# Nanobody recognition of the regulatory protein RecX

The target was the regulatory protein RecX from Nitrospirota: MTSSSRLKVSSPQRTSGGLVEILAEARVKRSLELTGSPAEIKTAAIRLLSYRARSRKELAEKLQLKGFDRRQIEEVIKLLETAGLINDRALAADLLRYAVERKSLGAKGIRMFLAGRGIDRELIDKTMAGHSPESEENAALGFAEKKLRTLKKYPPDVVKRKLWGMLQRRGFSSGVIHKTISSVL

The starting nanobody, numbered sequentially along its chain, was: QVQLVESGGGLAQAGGSLRLSCAASGRTSSIILVAWFRQPPGKEREFVAAGLWSDGSTYYADSVKGRFTISRDNAKNTVYLQMNSLKPEDTAVYYCAARVPRRGGPGGGYIYWGQGTQVTVSS

Predicted structure:
Amino acid sequence: MTSSSRLKVSSPQRTSGGLVEILAEARVKRSLELTGSPAEIKTAAIRLLSYRARSRKELAEKLQLKGFDRRQIEEVIKLLETAGLINDRALAADLLRYAVERKSLGAKGIRMFLAGRGIDRELIDKTMAGHSPESEENAALGFAEKKLRTLKKYPPDVVKRKLWGMLQRRGFSSGVIHKTISSVL
Amino acid sequence: QVQLVESGGGLAQAGGSLRLSCAASGRTSSIILVAWFRQPPGKEREFVAAGLWSDGSTYYADSVKGRFTISRDNAKNTVYLQMNSLKPEDTAVYYCAARVPRRGGPGGGYIYWGQGTQVTVSS
């Protein structure tokens, strides 16, 4: 048994017990310190939301990593949703627009991006249903036109191969890639 | 669409007080949350306090609870941070930040940051 007296914790009634009792008391105190009140959970959540908009899932995961109780996290998240501080539907729409306009991602790339921000599969599907094939084609064309300025120094077959790879890594479908390359070469 | 300007920073003695202001302009009616952050010398930016626009509730970091008070004046579109019982550890650049919905939805949107105001607390 290790020196158990230095593991004493704050308790209204102490018993002179062995290391097991001291460790049990320390474990209980640590658990209580990690399972905050609803007010503490709400404060942590507001801190996280003050940095950026977050999905329900991302926020819940970050709060769980801080050691808060799962049931209490869900209650706080419901309050924050009612207050409008969490809205996965609005976030998914904003992320879709950002992925298309700023990141030039194809449909597969957009799905991966939304999933990485904690948007669930059903909501991704609903969000992507509003994403037009024209929007994906325009993003691919815009990306390709930008890259051609640096690729023109290569032979045409090399340009085609390089551009295909770039578009594929961004998650454009083969049909969109083929159409895009045919339009710009 | 929202501009934030901090003011009221400066030098204070330990135990003293300062009041920071964060004046908001532009589309301020869509602000849903205002927060204060600070960056101590050589450290990462850290949360200080936040106020929700919807119900006026306030939230504080443990290190400032009981000493700092966030408030607002809706007529002036200004958020305040009253800092009492200042300590040398409160020395930092203080920033205000606002969450604003991008397309009217409350869950998405941008974070707007002010340029910051220096607070220095001497012992």

All structures and changes in binding were predicted, and none was measured.

## 1. R99Y + R102S

Both mutations replaced arginines in the binder's CDR3. R99 had rested against target A53, while R102 had no consistent partner. All told, the variant was predicted to bind more weakly than the starting sequence, which remained the parent. It could not be placed reliably on RecX, and the effects of the two mutations could not be separated.

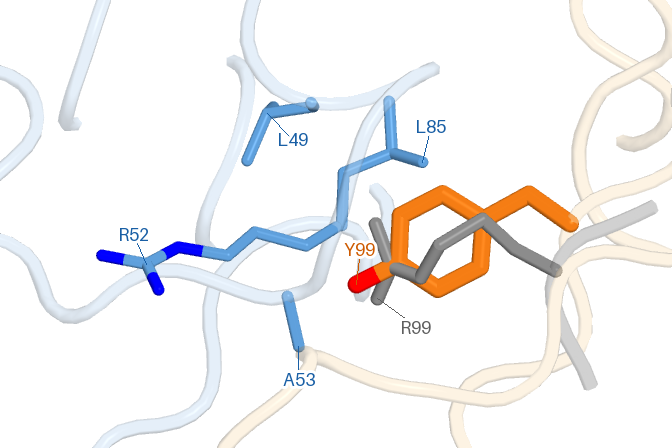
R99Y near target L49, R52, A53 and L85, with the old side chain gray, the new one orange and target residues blue. Dashes in these pictures mark polar contacts in a single prediction; the discussion ignores those that don't recur across predictions.

## 2. Y59L

Binder Y59, in CDR2, had lain against K42, T43 and I46 of a target helix. The predicted affinity of Y59L was lower than that of the parent sequence, and it was set aside. No dependable binding geometry emerged. Leucine may have been too short to cover the helix as the broad, flat ring had.

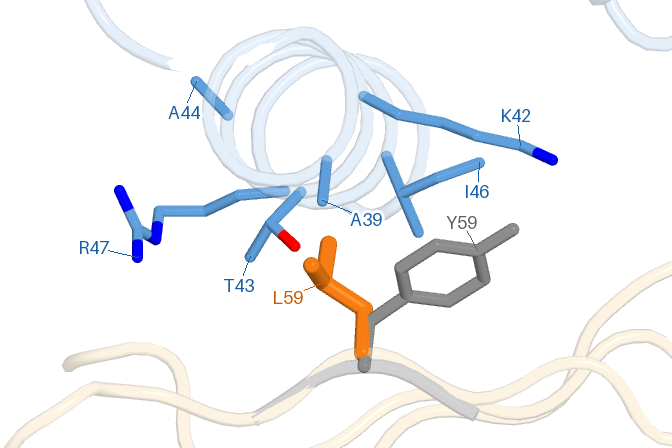
Y59L, laid onto the parent's pose, near target K42, T43 and I46.

## 3. L52S + G107L

Binder L52, in CDR2, had touched target L85, whereas G107 in CDR3 had no regular contact. Predicted engagement of the target waned relative to the parent sequence, and neither mutation was kept. The variant's placement was uncertain, leaving it unclear whether the polar serine or the bulkier, less flexible leucine was responsible.

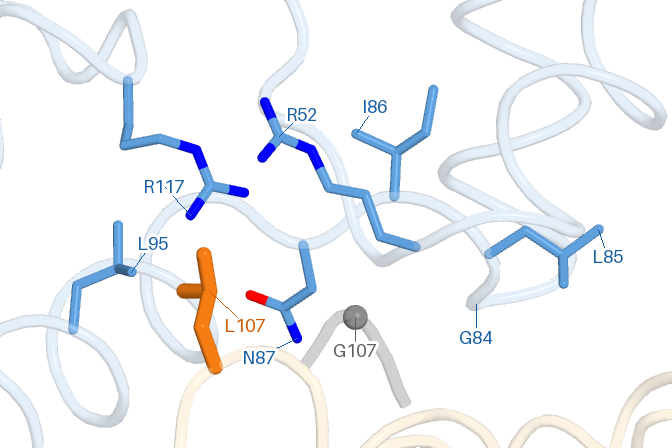
G107L, laid onto the parent's pose, near target L85, L95 and R117.

## 4. Y59R

Arginine replaced the binder tyrosine that covered target K42, T43 and I46. Binding was computed to be weaker than that of the parent sequence, which stayed in place. The model gave no trustworthy arrangement of the complex. As with leucine, losing the ring was a plausible cause, and a positive charge near target K42 may have added to the cost.

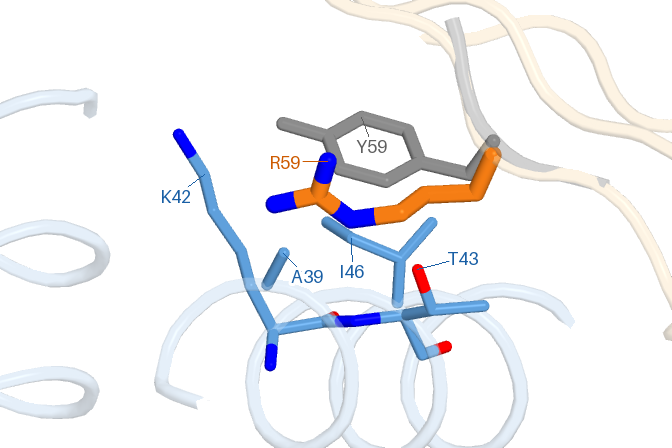
Y59R, laid onto the parent's pose, near target K42, T43 and I46.

## 5. G108P + I111N

In the binder's CDR3, G108 had only grazed target A53 and D94, and I111 had made no lasting contact. With the parent sequence as the baseline, the pair raised predicted affinity, and this design became the parent.

The binder settled into a different position, losing the contact between its L33 and target L85. P108 now lay against target L95 and Y98, and N111 hydrogen-bonded to the backbone of target S50. Proline offers a compact nonpolar ring and stiffens a loop, so it may have helped hold CDR3 in place, although either mutation could have contributed.

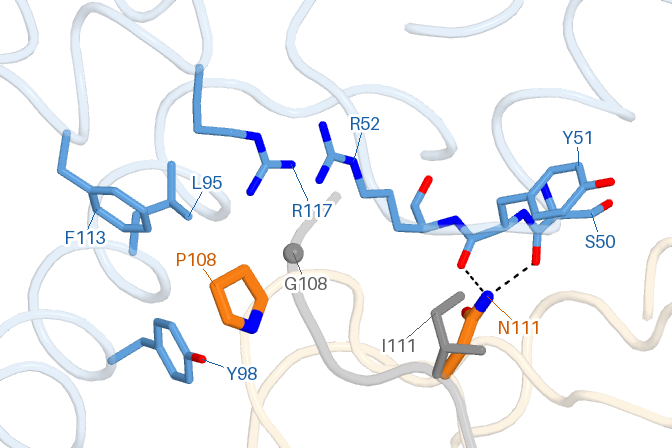
G108P + I111N, with the old binder laid onto the new pose, near target S50, L95 and Y98.

## 6. I32F + P108F

Binder I32, in CDR1, had leaned on target L85, and P108 on target L95 and Y98. Following their replacement by phenylalanines, the complex showed severely impaired binding in the prediction, and the parent sequence was retained. No reliable structure resulted. One or both rings may have been too large for these nonpolar sites.

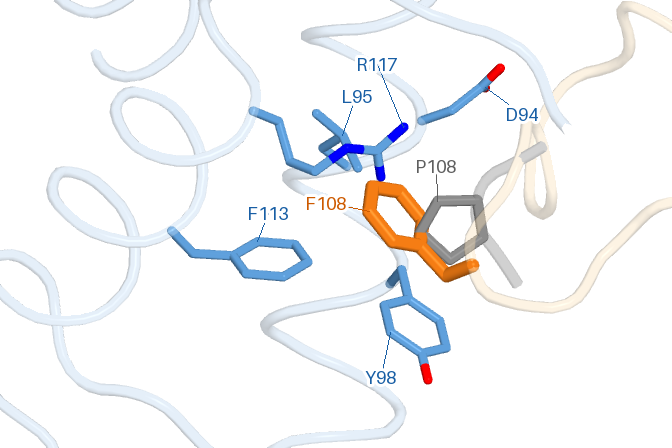
P108F, laid onto the parent's pose, near target L95, Y98 and F113.

## 7. R102K + N111S

In the parent sequence, binder R102 had formed a salt bridge with target D94 but also pressed against the like-charged target R97. Binder N111 had bonded to the backbone of target S50. All told, the variant was predicted to bind more strongly, and both mutations were carried forward.

K102 had no persistent partner. S111 hydrogen-bonded to the backbone of target S50 and Y51, and its own backbone paired with that of Y51. Binder R99 gained contacts with target S50 and R52, and binder Y110 with R52, while framework F47 left S50. A smaller residue at 111 perhaps let the backbones approach, and relief of charge repulsion may have offset the lost salt bridge.

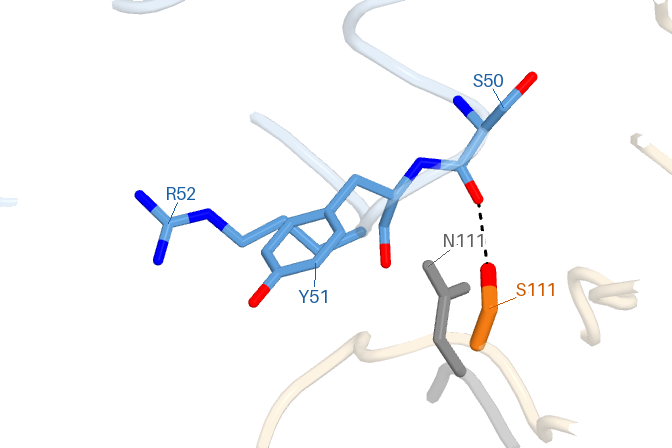
N111S near target S50, Y51 and R52.

## 8. Y59H + Y110F + S111T

Binder Y59 had covered target K42, T43 and I46, Y110 had touched and hydrogen-bonded to target R52, and S111 had bonded to the backbone of target S50 and Y51. Predicted affinity was much lower than that of the parent sequence, and the design was dropped.

The binder moved. H59 kept the helix contacts and added a hydrogen bond to target T43, and binder D55 formed a salt bridge with target K42. However, F110 lay against target S50 instead of R52, T111 disengaged, and binder L33 and R99 lost contacts. Threonine's branched side chain may have obstructed the backbone pairing, though its effect was not isolated.

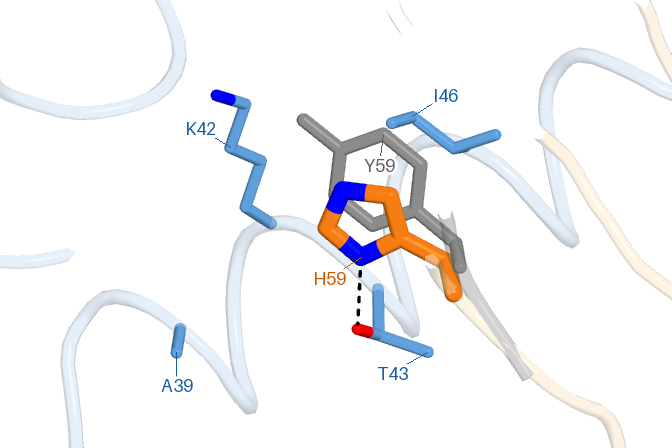
Y59H near target K42, T43 and I46.

## 9. P101S + K102S + R103G

Binder P101 and K102 had no settled contacts, while R103 had lain against target R97, bringing two positive charges together. Predicted engagement of the target intensified relative to the parent sequence, and all three mutations were adopted.

S101 remained free, S102 touched target A90, and the backbone of G103 hydrogen-bonded to target D94. Together, the small, uncharged residues probably eased repulsion and let the loop approach the acidic side chain.

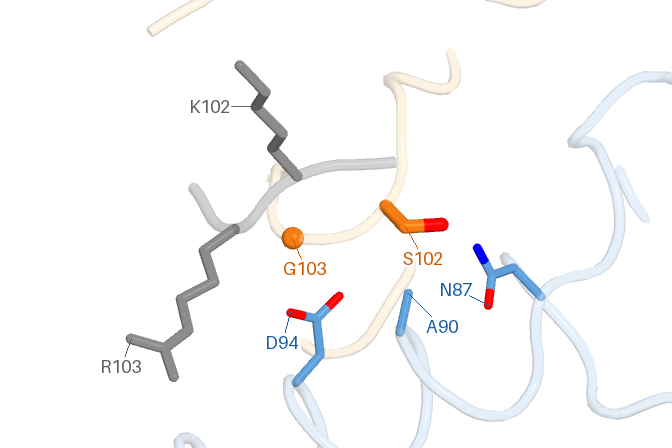
K102S + R103G, with the old binder laid onto the new pose, near target N87, A90 and D94.

## 10. R99M

Binder R99 had hydrogen-bonded to the backbone of target L49 while lying along S50, R52 and A53. The modelled binding of R99M was far weaker than that of the parent sequence, so arginine stayed.

M99 touched target L49 and L85 without the hydrogen bond, and binder Y110 lost its bond to target R52. Methionine offers a long, flexible chain but lacks arginine's hydrogen-bond donors, which suggested that the polar tip mattered.

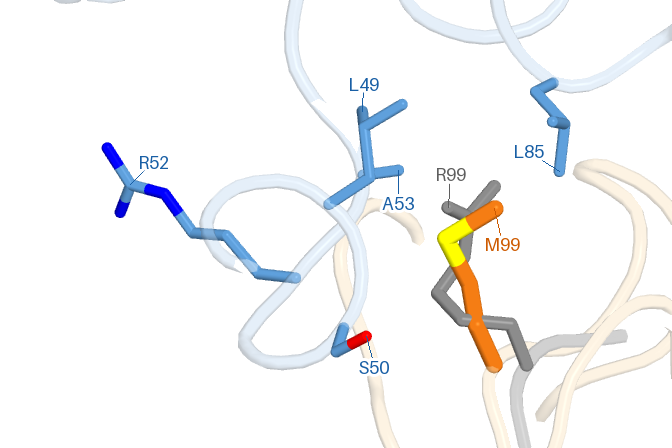
R99M near target L49, S50, R52, A53 and L85.

## 11. L33T + P108V

Binder L33, in CDR1, had contacted target S50, and P108 had met target L95 and Y98. Against the parent sequence, the pair sharply lowered predicted affinity and was discarded. The complex could not be modelled with confidence. Threonine may have covered too little surface, or valine may have failed to hold the loop as proline did.

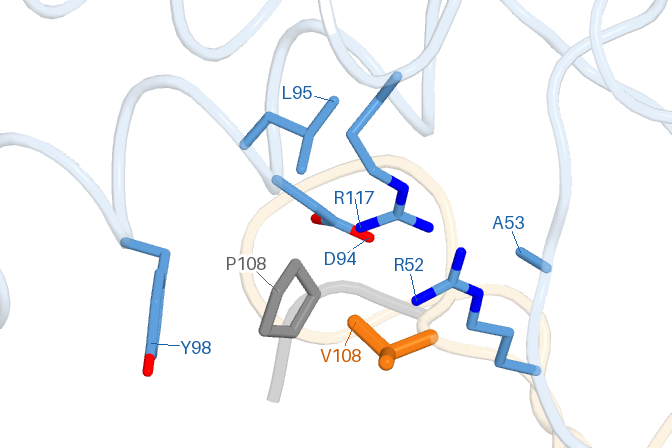
P108V, laid onto the parent's pose, near target D94, L95 and Y98.

## 12. R99L

Leucine replaced the binder arginine that bonded to the backbone of target L49 and touched S50, R52 and A53. Following R99L, the complex showed impaired predicted binding, and the parent sequence stood.

L99 reached only target A53, and binder L52 lost a contact with target I46. The loss was smaller than with methionine, a difference the contacts did not explain, but both results pointed to a need for arginine's reach and hydrogen bonding.

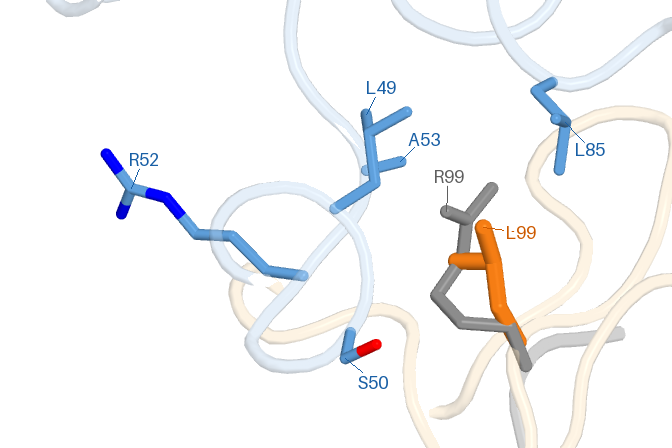
R99L near target L49, S50, R52 and A53.

## 13. Y110D

Binder Y110 had rested against target R52 and hydrogen-bonded to it. All told, the Y110D variant was predicted to bind more strongly than the parent sequence, and it took the parent's place.

D110 only brushed target Y51 and R52, while binder R99 gained side-on contact with target L49. No salt bridge appeared, so direct contacts hardly accounted for the gain. A negative charge near target R52, or more room for the loop, may have helped.

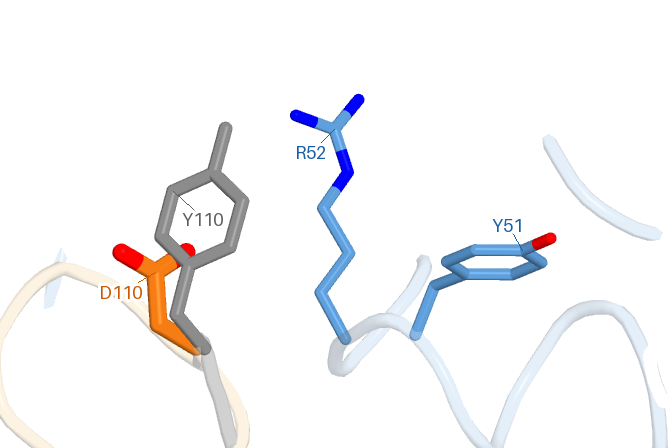
Y110D near target Y51 and R52.

## 14. L33S + S54F + R99W

Binder L33 had touched target S50 and L85, and S54 in CDR2 had skimmed target A83. Binder R99 had bonded to the backbone of target L49 and lain along L49, S50, R52 and A53. Predicted affinity was far below that of the parent sequence, and none of the mutations was kept.

No credible binding geometry was obtained. Losing arginine was a likely contributor, given the single mutations at 99, but the other two changes may have shared the cost.

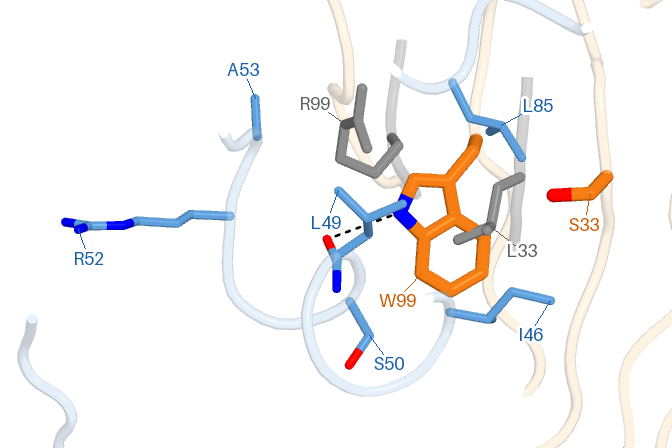
R99W + L33S near target L49, S50, A53 and L85.

## 15. R99F + G103W + S111N

All three binder residues had made hydrogen bonds: R99 to the backbone of target L49, G103 to target D94, and S111 to the backbone of target S50 and Y51. Predicted engagement of the target waned, leaving the parent sequence unchanged.

F99 touched target L49, A53 and L85, W103 spread over target A53, A90, L91 and D94, and N111 bonded to the backbone of target L49 and S50. Other contacts came and went. The added aromatic surface apparently did not repay the lost bonds at 99 and 103 and the lost pairing with target Y51.

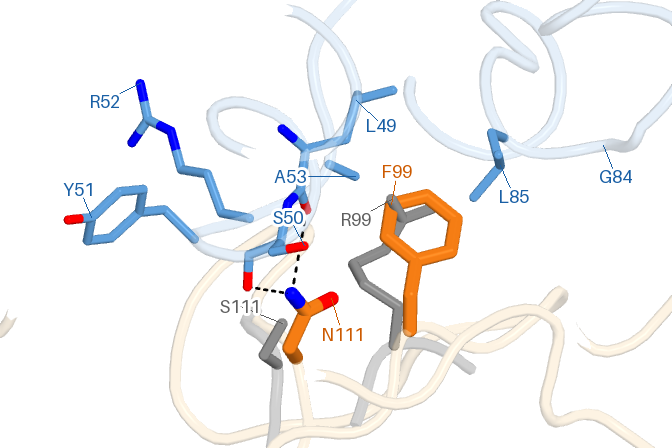
R99F + S111N near target L49, S50, Y51, A53 and L85.

## 16. L52G + S111A

Binder L52 had contacted target I46 and L85. Binder S111 had hydrogen-bonded to target S50 and Y51, including the backbone pairing with Y51. Binding was computed to be stronger than that of the parent sequence, and both mutations were kept.

G52 made no regular contact, while A111 preserved the backbone pairing and nestled against target Y51. Small size at 111 thus seemed to matter more than a hydroxyl. Leucine at 52 was dispensable in this setting, although neither mutation could be credited alone.

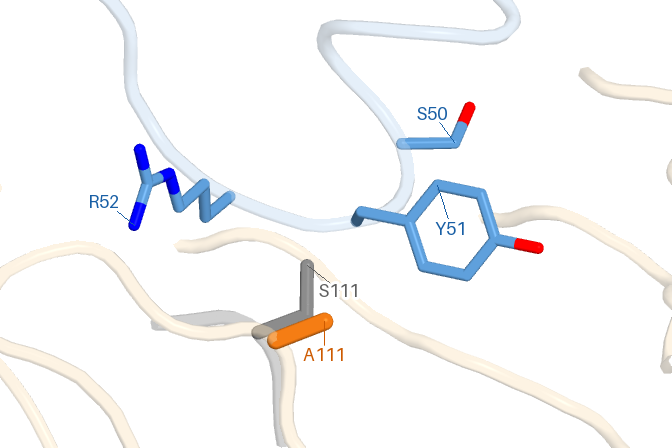
S111A near target S50, Y51 and R52.

## The resulting nanobody

Design 16 was the best overall, with a confidently modelled interface and far stronger predicted binding than the start. It carried L52G + P101S + R102S + R103G + G108P + Y110D + I111A.

Its sequence was: QVQLVESGGGLAQAGGSLRLSCAASGRTSSIILVAWFRQPPGKEREFVAAGGWSDGSTYYADSVKGRFTISRDNAKNTVYLQMNSLKPEDTAVYYCAARVSSGGGPGPGDAYWGQGTQVTVSS

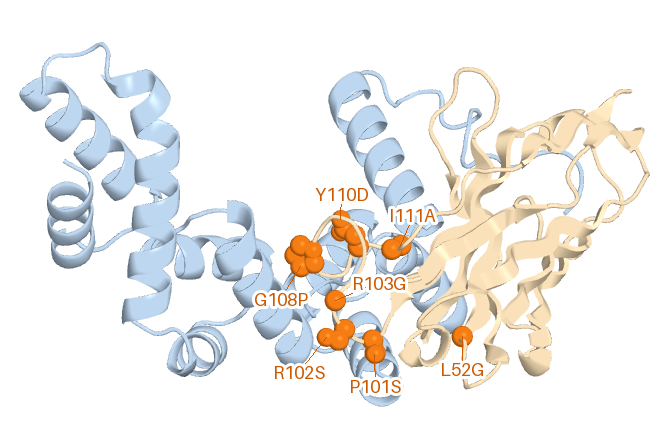
The final complex, with the target pale blue, the binder pale orange and side chains that differ from the start as orange spheres.

## What RecX asked of a binder

The predictions favored a CDR3 fitted closely to target residues L49 to A53. Binder R99 supplied a long side chain and a hydrogen bond to the backbone of L49, while binder G109 and A111 paired with the backbone of target A53 and Y51. Alanine or serine suited position 111, and aspartate was preferred to tyrosine at 110. Along the neighboring target helix, small, uncharged binder residues at 102 and 103 bonded to D94, and binder P108 covered L95 and Y98.

Nonpolar and aromatic side chains completed the modelled interface. Binder Y59 lay across target K42, T43 and I46, binder I32 met L85, and binder L33 met I46, L49 and S50. From the framework, F37 and W113 flanked target Y51, and F47 touched target R47.

The predictions argued most directly against hydrophobic replacements for binder R99 and against leucine or arginine at 59. With less certainty, since the mutations came in combination, they also disfavored replacing binder P108, shrinking L33, branching at 111 and placing positive charge near target R97.